# Antibody Fv variants against a bacterial response regulator

The target is a bacterial transcription factor of the response regulator family, and the sequence used here may be a single domain of it. The site consists of several helical stretches, a short loop between two of them, and the C-terminal tail.

Target sequence: RAAEARQRISCLSLREREVLDRLAEGCSNKAIARDLEISPRTVEIHRMKMMGKLGARHAAEAVRLRIEATGLGDVA

The binder is an antibody Fv. Its residues are marked heavy or light and numbered sequentially along each chain, and residues without a chain label belong to the target.

Starting Fv: VH: EVQLVESGGGLIQPGGSLRLSCAASGFTFSSYAMSWVRQAPGKGLEWVSVIYTGGSTKYADSVKGRFTISRDNSKNTLYLQMSSLRAEDTAVYYCARNENLAFDYWGQGTMVTVSS VL: DIQMTQSPFTLSASVGDRVTITCRASQSVEGLVNWYQQKPGKAPKLLIYANDLLESGVPSRFSGSESGTDFTLTISSLQPEDFATYYCQQNSNDQSTFGQGTKVEIK

In silico complex, binder last:
């Protein structure tokens, strides 16, 4: 599970990983755009590519996969 | 050991102002989004505000325009500037660390009472 | 905006009972659901995050699950120290909403 998640995340570009990290923080697209000094439209593009590579349908699934990649979370 | 310690609560009249502080230790403060969460006496939890690592902020509608969240990373301190206080702002105010869309550490809270 | 409705509001149970607390979202959730425990006079403590992941140091008798818009916290065998109020929270990049709480009373 953790190894599968790490493999998927390893396919992300630097920008795609930066977007994922901010999504895990709770940032909106607007906040991410400000932090990365790019347009909100460009954030949407990176987000769509990131979610496509992870097989996530929305941000919460991507954040869940990021947690699994760390190996710290246990299904209760 | 992660610690969050709130201070600055007290009794204030409606319309008054108050600044809360939260001193953080035991972790790299600048690497985490931080939130304020409040709880009116005998009531449930209500999220108030967040400040992200990049400095962007967000507020609950009930406090927007009256409260300002800020942080000083050199002092490992989170702030909440409250103004135009109302009776319904009476609550214990908790400082919380954000991680993975959850609040994984909380302070013990500081009480704000808004009363004539 | 998503509303989280907890049930029951109050629950009385004996030590050893299986306890189930439910949060229902008013619409489909695109955020993560967390569960917190709060004892009288204390700050909340994170138990479950990301719908069903157990926070470090939390006993394994606590578990989370989801089905559609219903999110459930289960205590498999209630212990005396589990007397507390439990809150769910939906957290997303757009909003954060707590349920109103469930008080668990030990008989």
């Amino acid at each position: 599970r953790a190894a599968e998640a790490r493999q998927r995340i390893s396919c992300l570009s630097l920008r795609e990983r930066e977007v994922l990290d901010r999504l895990a923080e709770g940032c909106s697209n607007k906040a991410i755009a400000r932090d990365l000094e790019i347009s909100p439209r460009t954030v949407e593009i990176h987000r769509m590519k990131m979610m496509g590579k992870l097989g996530a349908r929305h941000a919460a699934e991507a954040v869940r996969l990021r947690i699994e990649a760390t190996g710290l979370g246990d299904v209760a | 050991e992660v610690q969050l310690v709130e201070s600055g609560g007290g009794l204030i009249q409606p319309g008054g102002s108050l600044r809360l502080s939260c001193a953080a230790s035991g972790f790299t403060f600048s690497s985490y989004a931080m939130s304020w969460v409040r709880q009116a006496p005998g009531k449930g939890l209500e999220w108030v505000s967040v400040i992200y690592t990049g400095g962007s902020t967000k507020y609950a509608d009930s406090v927007k325009g009256r409260f300002t969240i800020s942080r000083d990373n050199s002092k490992n301190t989170l702030y909440l500037q409250m103004s135009s206080l109302r009776a319904e702002d009476t609550a214990v105010y908790y400082c919380a660390r954000n991680e993975n869309l959850a609040f994984d550490y909380w302070g013990q809270g500081t009480m704000v009472t808004v009363s004539s | 905006d998503i509303q989280m409705t907890q049930s029951p509001f109050t629950l009385s149970a004996s030590v050893g009972d299986r306890v189930t607390i439910t949060c229902r979202a008013s619409q489909s959730v695109e955020g993560l659901v967390n569960w917190y425990q709060q004892k009288p006079g204390k700050a909340p403590k994170l138990l479950i995050y990301a719908n069903d992941l157990l926070e470090s140091g939390v006993p394994s008798r606590f578990s989370g699950s989801e089905s559609g818009t219903d999110f459930t916290l289960t205590i498999s065998s209630l212990q005396p120290e589990d007397f507390a109020t439990y809150y769910c929270q939906q957290n997303s990049n757009d909003q954060s909403t707590f349920g109103q709480g469930t008080k668990v009373e030990i008989k």

At the start, heavy CDR-H2 lies along Glu25, Gly26 and Cys27, while CDR-H3 reaches Ala24, Val63, Arg66 and Ile67. Light CDR-L1 meets His58, Ala60 and Val63, CDR-L2 covers Arg64 and the tail, and CDR-L3 approaches the Gly26 loop.

All structures and effects described here are model predictions, and none has been tested by experiment. Each variant carries one change and is compared with the parent, meaning the best design up to that point.

## The light-chain side: CDR-L3 and CDR-L2

Changing light serine 92 to aspartate, in CDR-L3, greatly reduces predicted binding. Neither side chain makes steady contact with the target, so the contacts do not explain the drop. One possibility is that this spot is too sheltered from water to suit a negative charge. The serine stays.

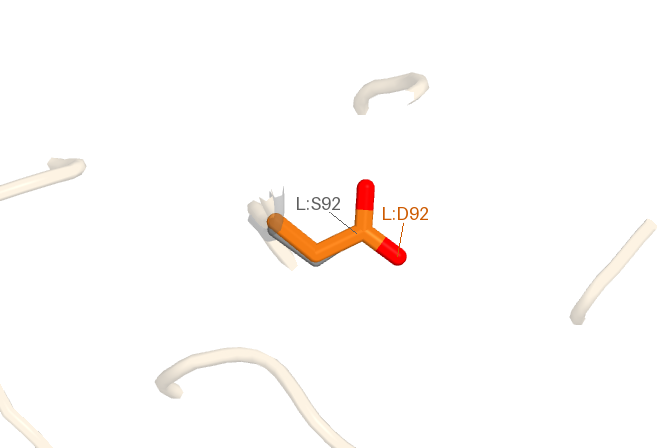
Light serine 92 to aspartate, with no target residue near enough to draw; close-ups show the old side chain in gray, the new one in orange and target residues in blue. In every panel, a dashed line is a polar contact in that particular model; the description keeps to bonds found in a majority of the models.

With light leucine 53 to glutamate, in CDR-L2, predicted affinity decreases. The leucine rests against Arg64, Ile67, Gly73 and Val75, whereas glutamate keeps only Ile67. Light Glu66 gains a salt bridge to Arg64 and light Leu32 comes against that arginine, but the backbone of light Ala50 loses its hydrogen bond to it. The new acid forms no salt bridge of its own, and it probably covers this largely nonpolar patch less well. Leucine is retained.

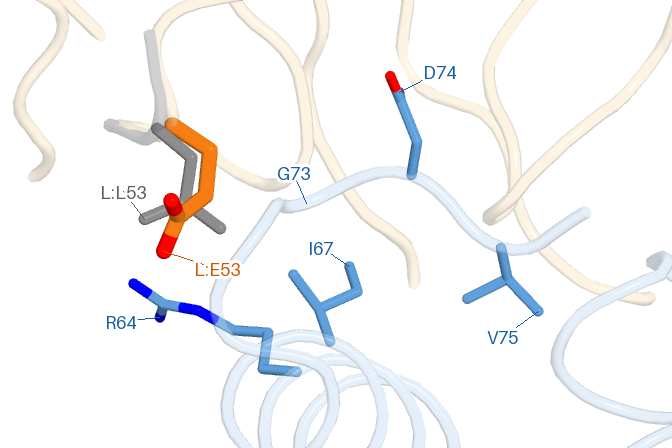
Light leucine 53 to glutamate, shown with Arg64, Ile67 and Gly73 to Val75.

## CDR-H2 and the Glu25 to Cys27 stretch

Heavy threonine 53 to proline comes out far behind in the prediction. The threonine lies against Glu25 and hydrogen bonds to it through both backbone and side chain. The variant cannot be placed on the target reliably. Proline has neither a backbone NH nor a hydroxyl, so it likely removes both donors that hold the glutamate. The change is dropped.

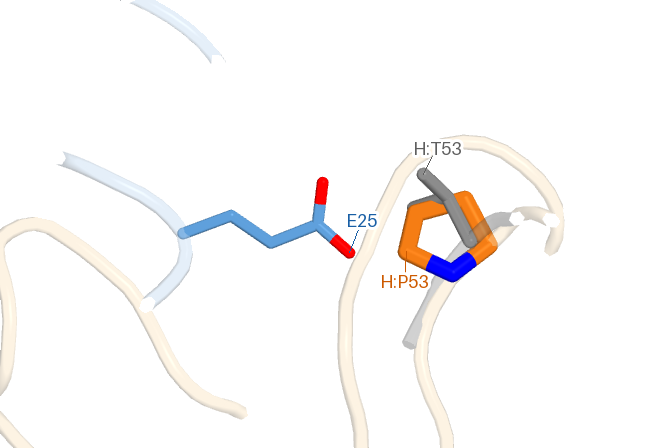
Heavy threonine 53 to proline, overlaid on the parent's pose beside Glu25.

Predicted binding is much weaker with heavy tyrosine 52 to isoleucine. The tyrosine spreads across Glu25, Gly26 and Cys27 and hydrogen bonds to the Gly26 backbone. With isoleucine, no dependable binding position emerges. A short, branched side chain presumably cannot match the flat ring or replace its polar contact, and the tyrosine remains.

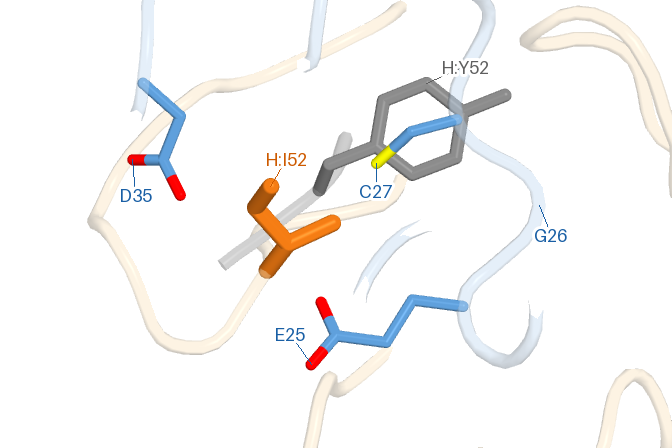
Heavy tyrosine 52 to isoleucine, with Glu25, Gly26, Cys27 and Asp35.

## CDR-L2 at the tail and CDR-L3 at the Gly26 loop

For light leucine 54 to phenylalanine, predicted affinity decreases sharply. This CDR-L2 leucine touches Ala76 and makes a main-chain hydrogen bond with Asp74, at the very end of the target. The variant's position on the target is uncertain, so no particular lost contact can be blamed. An aromatic ring may be awkward to fit at this edge. The parent stands.

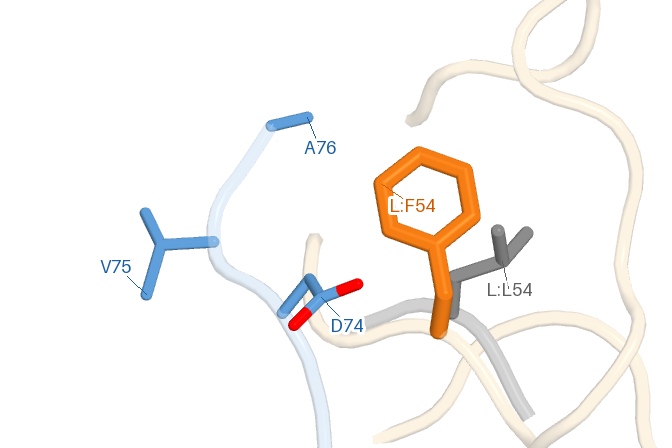
Light leucine 54 to phenylalanine, next to Asp74, Val75 and Ala76.

Light serine 92 to methionine improves predicted binding. Where serine has no lasting contact, methionine reaches Ala59 and Ala60. Together with the aspartate result, this suggests a nonpolar space that a long, flexible, uncharged side chain can fill.

Other contacts shift too. Heavy Tyr52 gains Ala31, and heavy Ser56 trades its hydrogen bond to Arg34 for bonds to Asp35. Heavy Asn100 loses a main-chain bond with Ala24, and light Asn93 loses its bond to the Leu23 backbone. This variant becomes the parent.

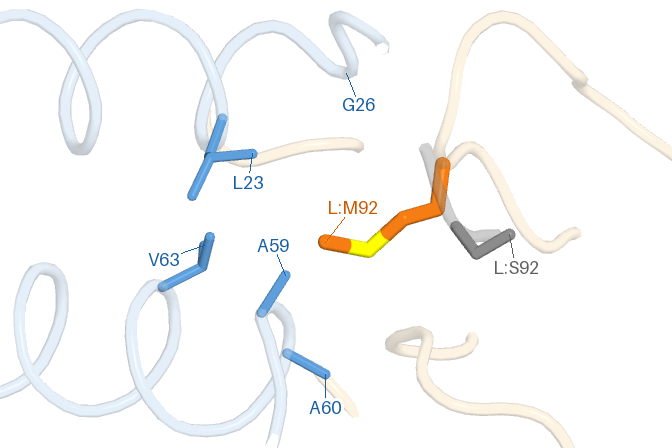
Light serine 92 to methionine, among Leu23, Gly26, Ala59, Ala60 and Val63.

Two positions along CDR-L3, light aspartate 94 to glycine gives weaker predicted binding. In the new parent, the aspartate sits against Ser28 and hydrogen bonds to both its backbone and its side chain, while its own main chain pairs with Gly26. Glycine preserves only the Gly26 bond, and light Met92 slips off Ala60. The carboxylate's hold on Ser28 thus appears to matter, and aspartate is kept.

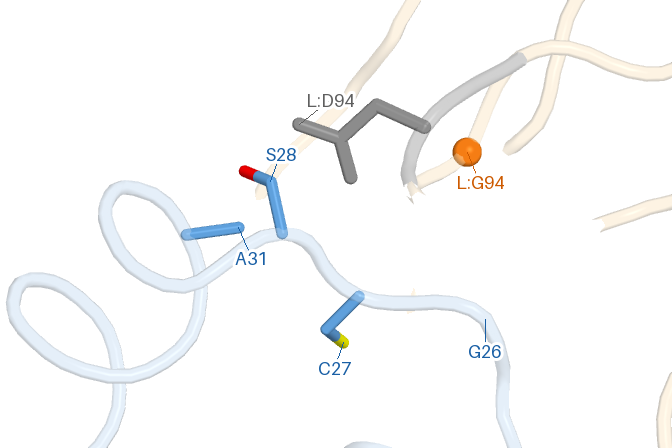
Light aspartate 94 to glycine, with Gly26, Cys27, Ser28 and Ala31.

Predicted binding is heavily reduced by light aspartate 94 to leucine, and the variant has no trustworthy placement. Leucine is similar to aspartate in size and branching but cannot accept hydrogen bonds. It would put a greasy group against the polar atoms of Ser28, which may be more costly than leaving the space empty. It is not adopted.

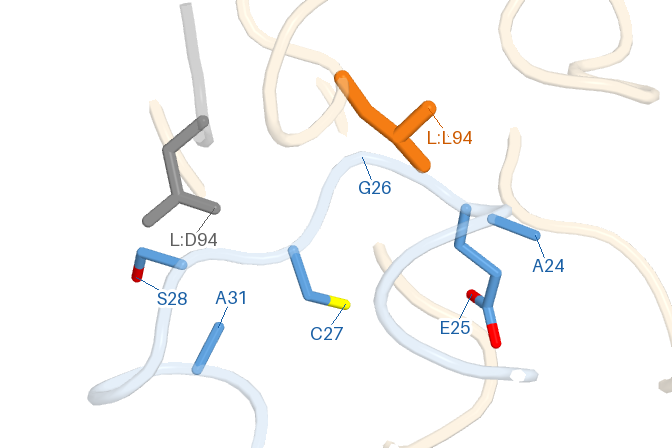
Light aspartate 94 to leucine, superimposed on the parent's pose near Ala24 to Ser28 and Ala31.

Back in CDR-L2, light leucine 54 to tyrosine comes out behind in the prediction. In this parent the leucine only grazes Gly73 and Asp74, and tyrosine just brushes Gly73. Light Tyr49 gains a hydrogen bond to the Gly73 backbone, but light Leu53 loses contact with Arg64. As with phenylalanine, the ring may unsettle its surroundings while offering little in return. Leucine stays.

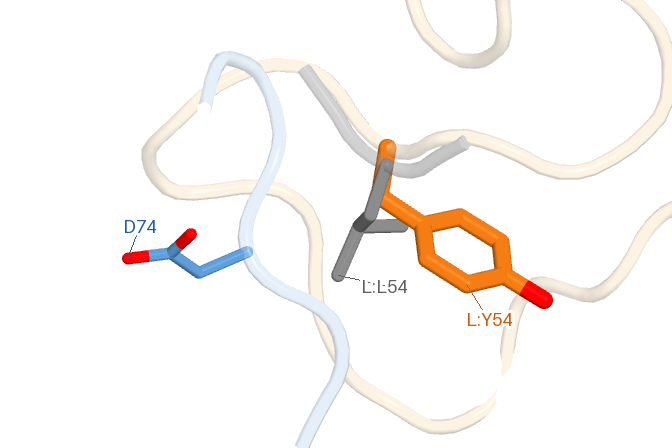
Light leucine 54 to tyrosine, beside Asp74.

## CDR-H2, CDR-H3 and CDR-L3 around Ala24 to Asp35

Heavy serine 56 to histidine causes a large decrease in predicted affinity. This CDR-H2 serine touches Ala31 and hydrogen bonds to Asp35 through its backbone and its hydroxyl. Histidine keeps Ala31 but makes neither bond, and heavy Tyr52 loses its own Ala31 contact. Light Tyr49 gains a bond to the Gly73 backbone on the far side. The imidazole is probably too large to allow a close approach to Asp35, and the serine is retained.

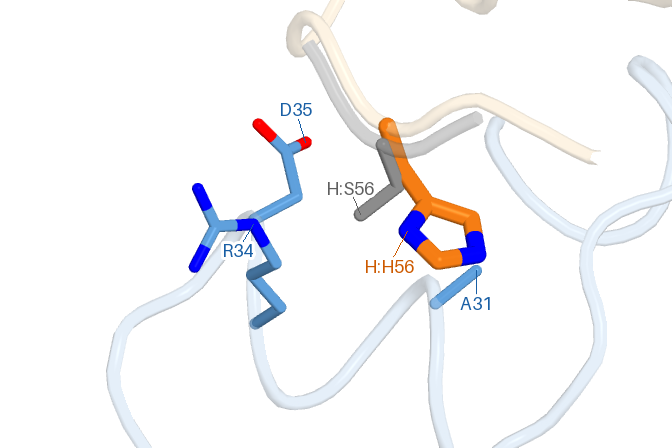
Heavy serine 56 to histidine, facing Ala31, Arg34 and Asp35.

In CDR-H3, heavy leucine 101 to phenylalanine leaves predicted binding far weaker. The leucine fits against Ala24 and Val63 and forms a main-chain hydrogen bond with Ala24. The phenylalanine variant yields no convincing complex. Both residues are hydrophobic, so shape is the likely problem: a rigid ring may not fit the space that leucine fills. The parent is kept.

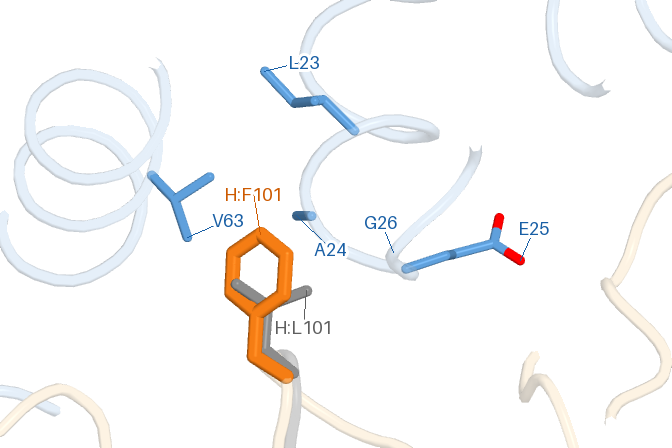
Heavy leucine 101 to phenylalanine, with Leu23 to Gly26 and Val63.

Light aspartate 94 to proline falls well behind the parent in the prediction. The bonds to Gly26 and Ser28 disappear, and proline makes no stable contact in their place. Light Asn93 also loses its main-chain bond with Gly26, heavy Tyr52 leaves Ala31, and the heavy Ser56 backbone releases Asp35. Proline lacks both the carboxylate and a backbone NH, and its ring may also distort the loop. It is set aside.

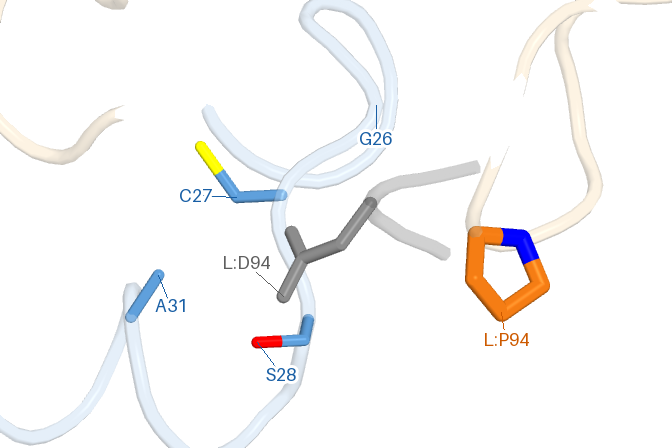
Light aspartate 94 to proline, near Gly26, Cys27, Ser28 and Ala31.

Predicted affinity decreases steeply with heavy tyrosine 52 to asparagine. The parent's tyrosine covers Glu25, Gly26, Cys27 and Ala31 and bonds to the Gly26 backbone, while the variant cannot be positioned with confidence. Asparagine can form hydrogen bonds but is much shorter. Since neither it nor the nonpolar isoleucine substitutes, the position seems to need tyrosine's combination of reach, flat surface and hydroxyl. Tyrosine stays.

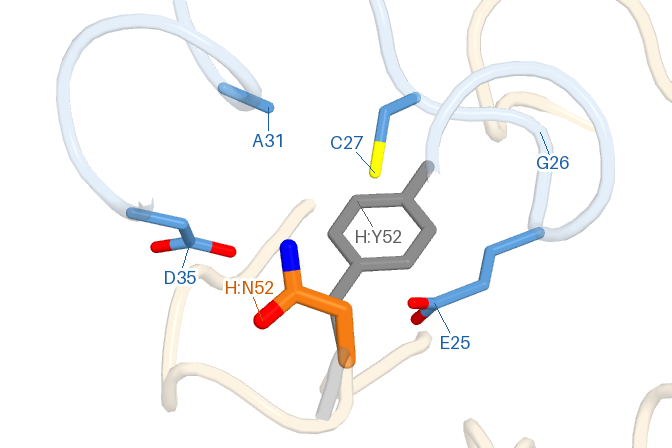
Heavy tyrosine 52 to asparagine, laid over the parent's pose with Glu25 to Cys27, Ala31 and Asp35.

Light aspartate 94 to glutamate reduces predicted binding. Glutamate keeps the main-chain bond with Gly26 and the bond to the Ser28 side chain, and it touches both Cys27 and Ser28. It misses the Ser28 backbone, however. Elsewhere, heavy Tyr52 loses Ala31 and light Tyr49 gains a bond to the Gly73 backbone. The charge is the same, so the extra methylene probably carries the carboxylate out of position. Aspartate remains.

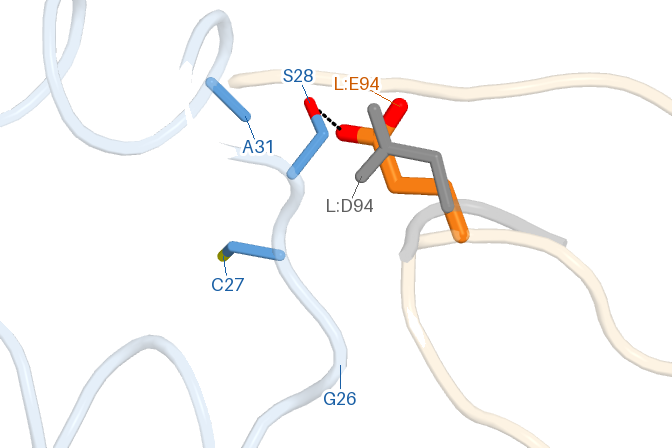
Light aspartate 94 to glutamate, alongside Gly26, Cys27, Ser28 and Ala31.

## The surfaces facing Ala60, Glu25 and the tail

With light glycine 31 to isoleucine, in CDR-L1, predicted binding is stronger. Both residues make only glancing contact with Ala60, so the contacts do not account for the gain. Replacing a flexible glycine with a branched residue may steady the loop. The isoleucine is carried forward into a new parent.

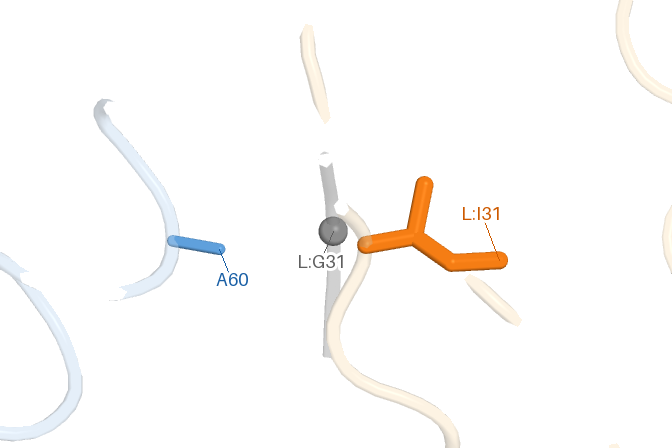
Light glycine 31 to isoleucine, next to Ala60.

Heavy alanine 33 to tryptophan, in CDR-H1, makes predicted binding much weaker. Both residues touch Glu25, and heavy Leu101 now does so too. Three hydrogen bonds are lost, though: heavy Tyr52 to the Gly26 backbone, the heavy Thr53 backbone to Glu25, and heavy Asn100 to Arg66. The bulky indole seems to wedge the neighboring loops away from their partners. Alanine is kept.

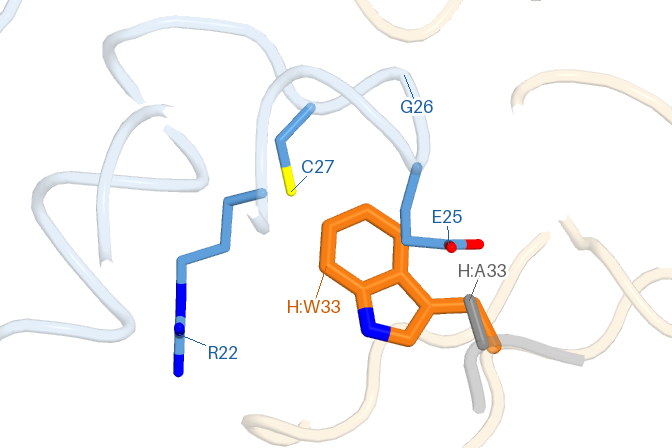
Heavy alanine 33 to tryptophan, with Arg22, Glu25, Gly26 and Cys27.

Predicted binding is essentially unchanged by light leucine 54 to proline. The leucine touches Ala76 in this parent, and proline has no consistent contact. That tail contact therefore appears dispensable, which suggests that the two aromatic variants suffer from their bulk more than from the loss of leucine. The parent keeps its leucine.

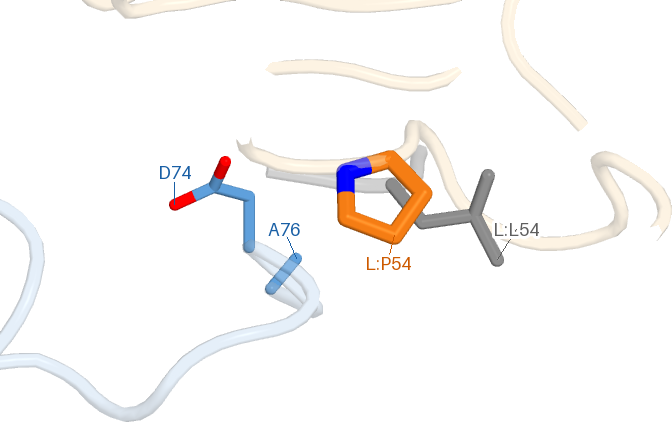
Light leucine 54 to proline, near Asp74 and Ala76.

Heavy glutamate 99 to leucine, in CDR-H3, comes out ahead in the prediction. The glutamate has no steady target contact, and leucine only skims Val75, so direct contact explains little. The benefit may come from removing a charge that has no partner on the target and lies near a nonpolar part of the tail. This change is kept.

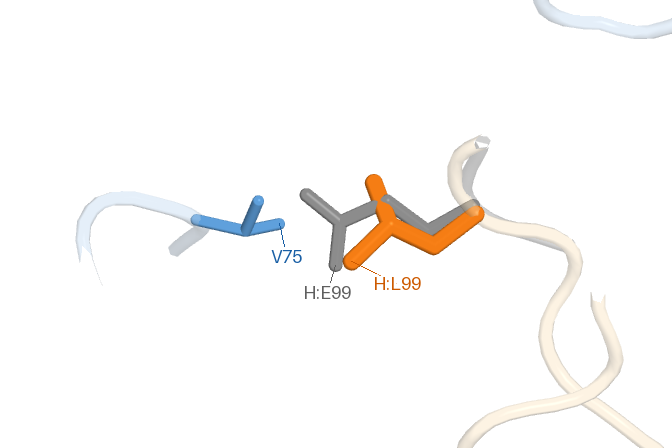
Heavy glutamate 99 to leucine, beside Val75.

## The resulting Fv

The best design combines light serine 92 to methionine, light glycine 31 to isoleucine and heavy glutamate 99 to leucine. Its predicted binding is much stronger than that of the starting Fv, and its interface is modelled with confidence.

Final Fv: VH: EVQLVESGGGLIQPGGSLRLSCAASGFTFSSYAMSWVRQAPGKGLEWVSVIYTGGSTKYADSVKGRFTISRDNSKNTLYLQMSSLRAEDTAVYYCARNLNLAFDYWGQGTMVTVSS VL: DIQMTQSPFTLSASVGDRVTITCRASQSVEILVNWYQQKPGKAPKLLIYANDLLESGVPSRFSGSESGTDFTLTISSLQPEDFATYYCQQNMNDQSTFGQGTKVEIK

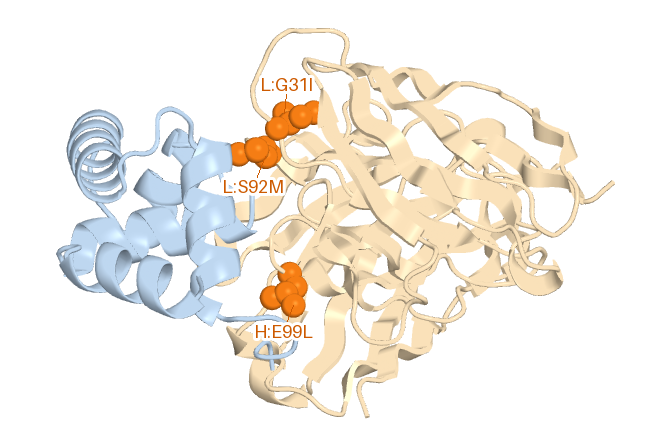
The whole final complex, with the target in pale blue, the binder in pale orange and the side chains that differ from the start as orange spheres.

## What the target wants from a binder

The predictions favor precise hydrogen bonding from Glu25 to Asp35. Heavy position 52 needs tyrosine's ring and hydroxyl over the Gly26 loop, and heavy Thr53 supplies two donors for Glu25. Heavy 56 suits a small serine, which bonds to Arg34 and Asp35 in the final model. Light 94 is best as aspartate, whose length lets it engage both the backbone and the side chain of Ser28.

On the neighboring helical surface, they favor fitted aliphatic side chains: heavy Leu101 against Ala24 and Val63, light Met92 against Ala59 and Ala60, and light Leu53 against Arg64. The final model also has light Leu32 on Ala60 and Val63, a salt bridge from light Asp52 to Arg64, and a hydrogen bond from heavy Asn100 to Arg66, though no variant probes these positions. Isoleucine at light 31 and leucine at heavy 99 improve predicted binding with very little direct contact.

The predictions disfavor acids at light 53 and 92, proline at heavy 53 and light 94, and smaller replacements for heavy Tyr52. They also weigh against adding aromatic bulk at heavy 33, 56 and 101 or at light 54.